The target is a bacterial DUF4253 domain-containing protein.

Target sequence: MINLEVIKHYQTNGINCDVTTKDVINKLQDWDRRFGVTISDVEHDQVTVYFQTLPDNLQELAIEIYDFCPDVIDQGYGCMDDMLSMMSESSQEINEEIRALLEGVDMDNPDFGLQILANVLKIEQKVSLWWD

Starting nanobody, numbered sequentially along its chain: QVQLVESGGGLVQAGGSLRLSCAASGSNSSYSIMGWYRQAPGKQRELVAAIFRGGFTIYADSVKGRFTLSRDNAKNTVYLQMNSLKPEDTAVYYCNVRKEDQYWGQGTQVTVSS

The two are predicted to dock like this:
């Protein structure tokens, strides 16, 4: 059973995105039942979630995460094209960590951010959630 | 109108540390990506490090393990902690922030002496 006292202490929420502290608690309890989770880096508008197990269909989990916390894509992995452009402008090579995140990703697909998130889940088994 | 205020540069001995900061002011308080580029004399500008709003960071290979980028979203400020500085880190360091458009700071000089 996950201990969410730290979420209650910080009143962690994304109220500007209509996500209440209760919504956060309910989602984390649901993920704990389904996958086994632990959390870290908890603040008023932020939490990092670690998954003990992952589903076979990581794309579906990525979409679920996006629906709950749009900023993971809209202000996060959906901006990876800008990051790659920054590196190209500086004549910097893509390093091994970035190559792993881009495995099988079609950067011309408008949903590339979700594809990257699926890879992050596979590689790191975690996601940092934040609401602006 | 976005204005970036950079600070923390200067002269330091090799092996030393500096902490750069860049505070963004203006009409937009929410940037997807904040980071630092640098440019040494006679060289092209290169990306040093960039951080997404959620904390995901990218570092140039030449600084990985020595530099740490962080951001304070409430202050719209990005920090670059530079440890174990080397003479080849000598450059003008430029703050860069992005959302739909990108904005650049005026640059701050970092000089690492032998």

All structures and binding effects described here are computed predictions, not measurements.

What does Q102->N do in the binder's CDR3?

Prediction: The substitution is neutral in silico, so the starting nanobody remains the parent sequence. Q102 has no steady target contact, whereas the shorter asparagine rests against target M86. Binder R98 loses that same methionine, suggesting an even trade, while binder K64 gains packing against target E97.

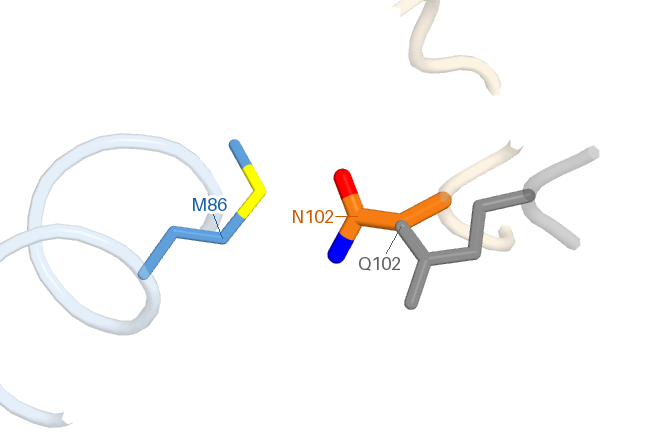
Q102->N near target M86, with the old side chain gray, the new one orange and the target blue. Each close-up shows one of several predicted models, with close polar atoms joined by dashes; only those that persist from model to model count as bonds in the text.

How does I33->L in CDR1 fare?

Prediction: It is predicted to be tolerated, with no advantage, and is not kept. Both hydrophobic isomers lie against target M83. Binder K99 gains a salt bridge to target D132, among other new contacts, while binder R98 leaves target M86.

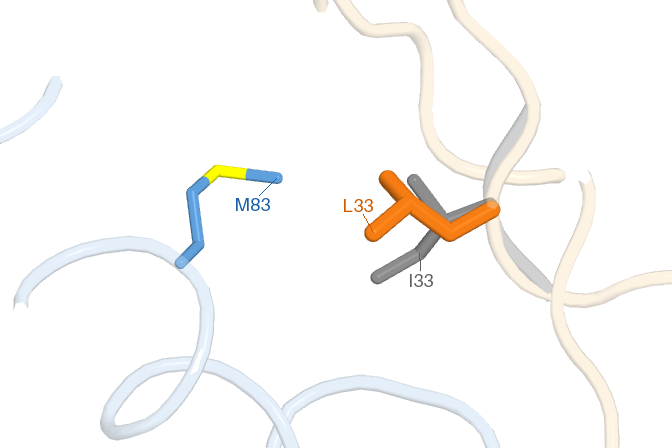
I33->L beside target M83, with the old binder overlaid on the new pose.

What follows from F52->R + G54->F in CDR2?

Prediction: The pair is predicted to be deleterious and is dropped. In the parent sequence, F52 sits among target G76, Y77, M80 and M83, while G54 grazes target S128 and W130. The variant cannot be placed reliably, so any explanation is tentative: a charge may suit the nonpolar patch poorly, or the new ring may lack room.

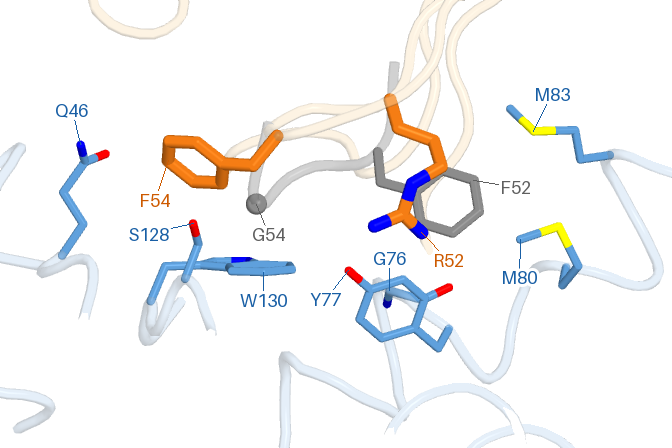
F52->R + G54->F with target Y77, M80, M83, S128 and W130.

What is the effect of I33->L + R53->T, spanning CDR1 and CDR2?

Prediction: Predicted affinity is about level, and the parent sequence stands. L33 still meets target M83, and threonine, like arginine, contacts target W130. Other contacts are reshuffled, with binder F56 trading target Y77 for E124. The positive charge at binder position 53 appears dispensable here.

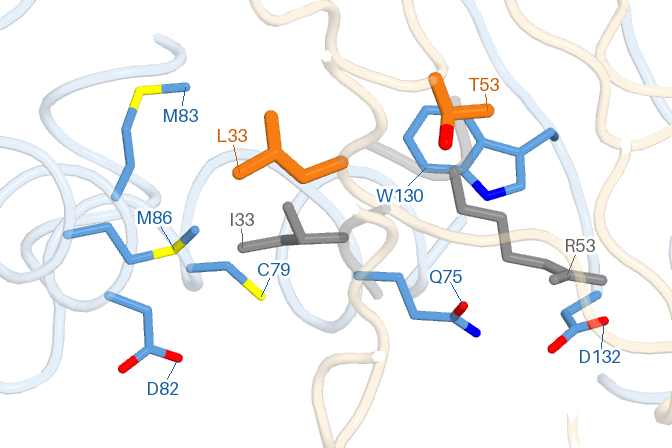
I33->L + R53->T amid target D82, M83, M86 and W130.

Does S30->A in CDR1 make a difference?

Prediction: The variant is predicted to be neutral and is not retained. Removing the hydroxyl costs a hydrogen bond to target D132 and leaves alanine without a steady partner. New hydrogen bonds, from binder S32 to the backbone of target Q75 and from binder N73 to target Q46, may compensate.

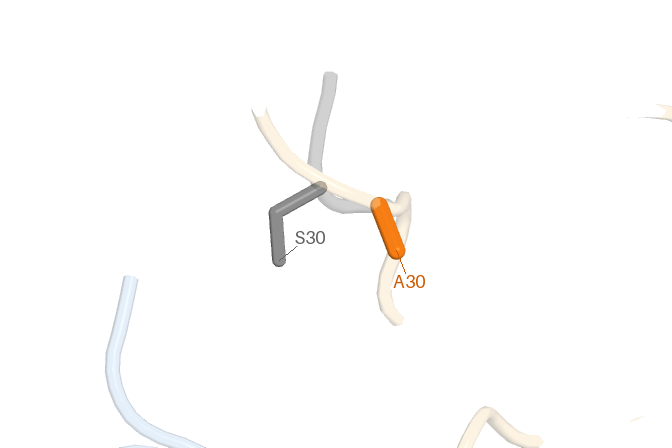
S30->A, with the old binder overlaid on the new pose and no target residue near enough to draw.

What happens with R53->Y in CDR2?

Prediction: Predicted affinity rises, and this variant becomes the parent sequence. Both side chains lie against target W130, so the gain does not come from an evident new partner. A plausible inference is that a rigid aromatic ring fits the tryptophan's surroundings better than a flexible, charged chain and gives up less freedom on binding.

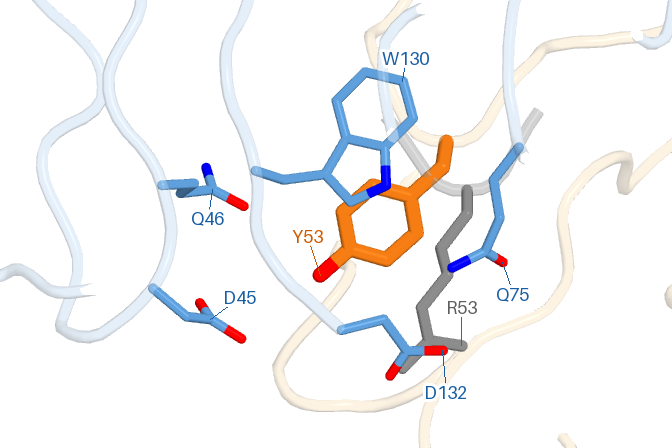
R53->Y near target Q46, Q75, W130 and D132.

How does Y53->R + F56->L, both in CDR2, compare?

Prediction: It underperforms in silico, so Y53 and F56 stay. Arginine still reaches target W130, but L56 keeps only target L101, where F56 also touches Y77. Binder Y59 loses its backbone hydrogen bond to target N95, and binder K64 its salt bridge to target E97. Undoing the tyrosine probably contributes, while leucine's share is unresolved.

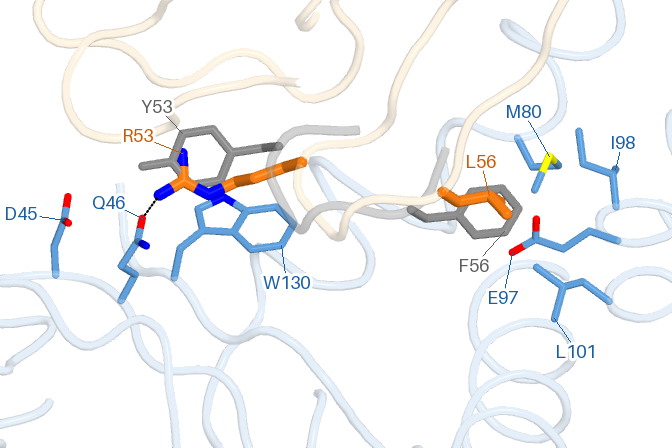
Y53->R + F56->L with target E97, I98, L101 and W130.

What comes of I33->V + Y59->N, in CDR1 and CDR2?

Prediction: The predicted effect is negative, and neither substitution is kept. In the parent sequence, I33 contacts target M83 and the Y59 backbone bonds to target N95. Valine might cover the methionine less well, but the variant's pose is too uncertain to show this or to separate the substitutions.

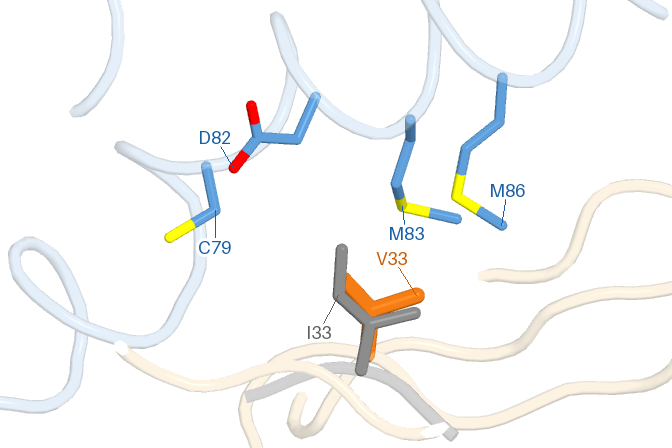
I33->V near target C79, D82, M83 and M86.

What about S29->Q in CDR1 + F52->Y in CDR2?

Prediction: This combination is predicted to be damaging and is set aside. Binder position 29 only brushes target D132 either way. Y52 retains target G76, M80 and M83 but lacks the phenylalanine's contacts with Y77 and C79. The added hydroxyl may be unwelcome in this largely nonpolar site, although its effect is not isolated.

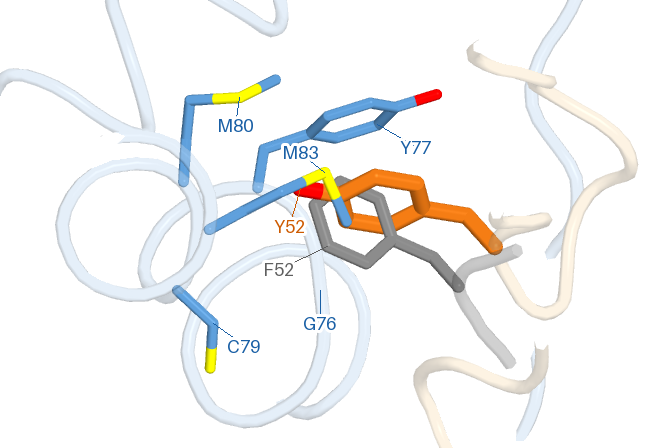
F52->Y among target G76, Y77, C79, M80 and M83.

What results from F56->V + I58->S in CDR2?

Prediction: The pair is predicted to be strongly beneficial and joins Y53 in the parent sequence. F56 lies against target Y77 and L101, whereas V56 meets I98 and L101. I58 contacts target M83 and I98, whereas S58 touches M87 and hydrogen-bonds to Q92.

The binder also shifts, bringing its S30 against target W130, I33 against target D82 and framework L47 against target S90. It gives up S32 packing with target Q75, the Y59 backbone bond to target N95 and the K64 salt bridge to target E97. The smaller side chains may let it settle into a better fit on the target's helices, but this comparison cannot divide the credit.

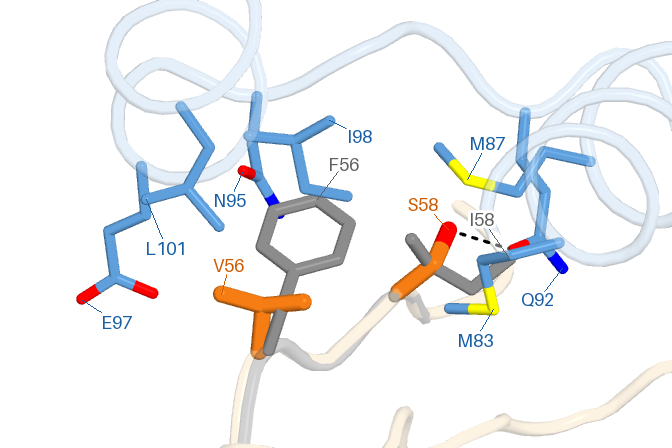
F56->V + I58->S near target M87, Q92, I98 and L101, with the old binder overlaid on the new pose.

In this background, what does I33->L + Y53->R do?

Prediction: Predicted affinity falls sharply, and the parent sequence is unchanged. L33 keeps target M83 and M86 but loses D82. Y53 now nestles among target G76, Y77, S128 and W130 and hydrogen-bonds to the S128 backbone. Arginine retains only W130 from that set and bonds to target Q46 instead. Binder L47 also loses packing with target M86 and S90. New polar contacts apparently cannot repay the lost packing.

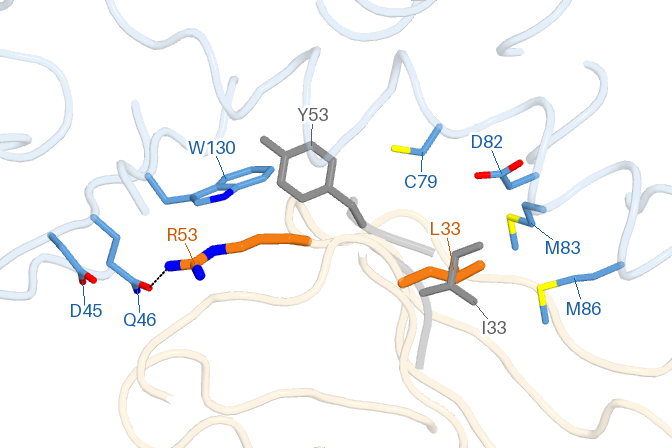
I33->L + Y53->R with target Q46, D82, M83, M86 and W130.

How does V56->F perform alone?

Prediction: It underperforms by a wide margin in silico, so valine stays. Phenylalanine keeps target L101 but exchanges hydrophobic I98 for charged E97. This isolates position 56 as important when S58 is present, and suggests that compact valine fits against target I98 and L101 in a way the large ring cannot.

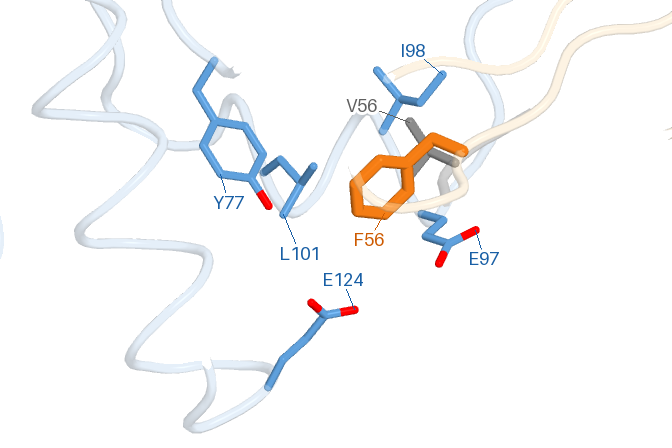
V56->F near target Y77, E97, I98 and L101.

What is the outcome of Y53->R + V56->L?

Prediction: The variant is predicted to be highly deleterious and is discarded. Of tyrosine's target partners, arginine keeps only W130, and the bond to the S128 backbone disappears. L56 holds target I98 but trades L101 for E97. Binder A50 also leaves target M83. Either substitution, or both, could account for the decline.

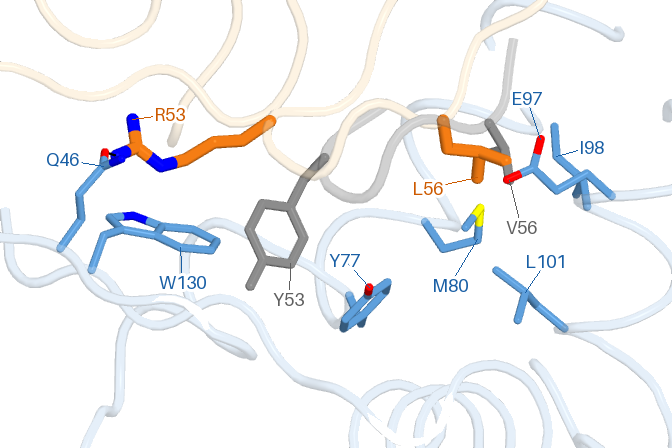
Y53->R + V56->L with target Y77, E97, I98, L101 and W130.

Where does V56->L + R98->I, in CDR2 and CDR3, lead?

Prediction: The predicted effect is strongly negative, and the parent sequence holds. Binder position 98 contacts target M86 as either residue. L56 this time keeps target L101, loses I98 and again meets E97. Leucine is not tested alone here, but each larger replacement for V56 fails to span target I98 and L101, which points to size and shape over hydrophobicity alone.

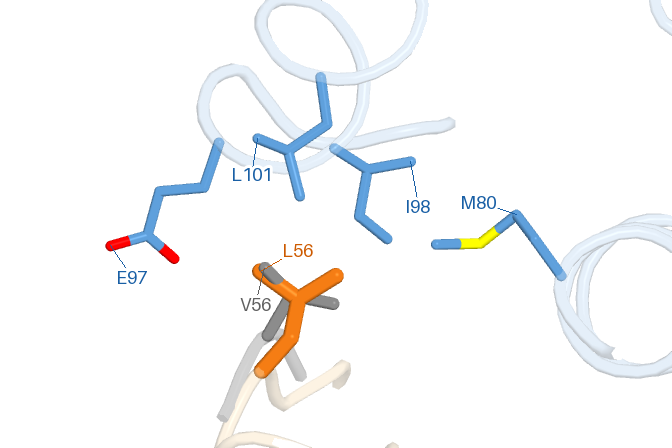
V56->L beside target M80, E97, I98 and L101.

How does the binder respond to Y59->S in CDR2?

Prediction: The change is predicted to be neutral and is not adopted. Tyrosine only skims target Q92, while S59 hydrogen-bonds to it through the binder's backbone. Such a bond needs no particular side chain, and the ring seems to add little to this interface.

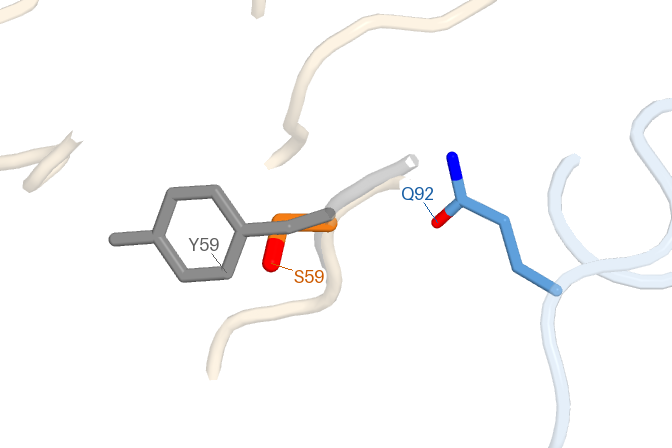
Y59->S next to target Q92.

What does Y53->R do by itself?

Prediction: Predicted affinity falls, so tyrosine is retained. Arginine contacts target W130 and bonds to Q46, but forfeits packing with G76, Y77 and S128 and the bond to the S128 backbone. This supports the inference that the site rewards a ring carrying a hydroxyl. The loss is milder than when I33->L or V56->L accompanies it, suggesting that those leucines carry their own costs in this background.

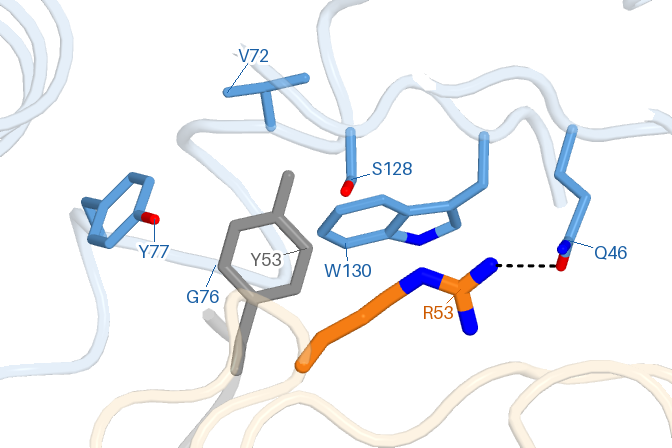
Y53->R among target Q46, G76, Y77, S128 and W130.

The best design overall carries R53->Y + F56->V + I58->S. It far outperforms the starting nanobody in silico, and its interface is modelled with confidence.

Final sequence: QVQLVESGGGLVQAGGSLRLSCAASGSNSSYSIMGWYRQAPGKQRELVAAIFYGGVTSYADSVKGRFTLSRDNAKNTVYLQMNSLKPEDTAVYYCNVRKEDQYWGQGTQVTVSS

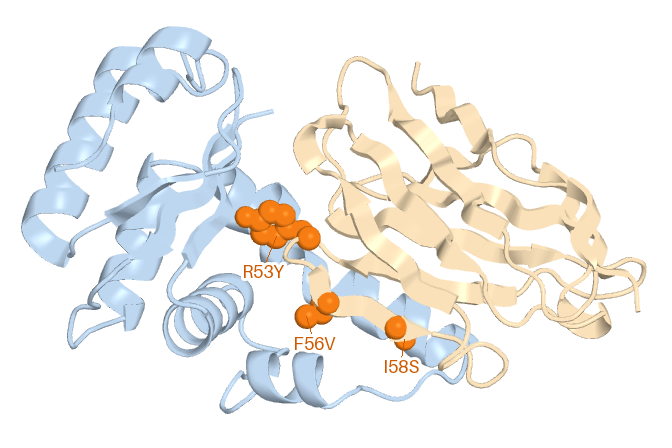
The final complex, with the target pale blue, the binder pale orange and the substituted side chains as orange spheres.

Against this target, the predictions favor a binder that covers the methionine-rich helical surface with nonpolar side chains. Binder F52 lies against target Y77, C79, M80 and M83, supported by binder I33 and A50 at target M83, and by binder I33, Y37, L47 and R98 at target M86.

The clearest preferences lie in CDR2. Position 53 favors tyrosine, which joins packing against target W130 to a hydrogen bond with the S128 backbone. Position 56 favors compact valine against target I98 and L101, alongside a small, polar S58 that bonds to target Q92, though serine's separate contribution is untested. The binder's L47 and T57 backbones add hydrogen bonds to target Q92 and N95, and its K99 forms a salt bridge with target D132.

The predictions argue against arginine at binder position 53 and against larger side chains at 56 when S58 is present. Less directly, they discourage polar replacements for F52 and changes to I33 in the final pose. The single substitutions tried at binder positions 30, 59 and 102 make little predicted difference.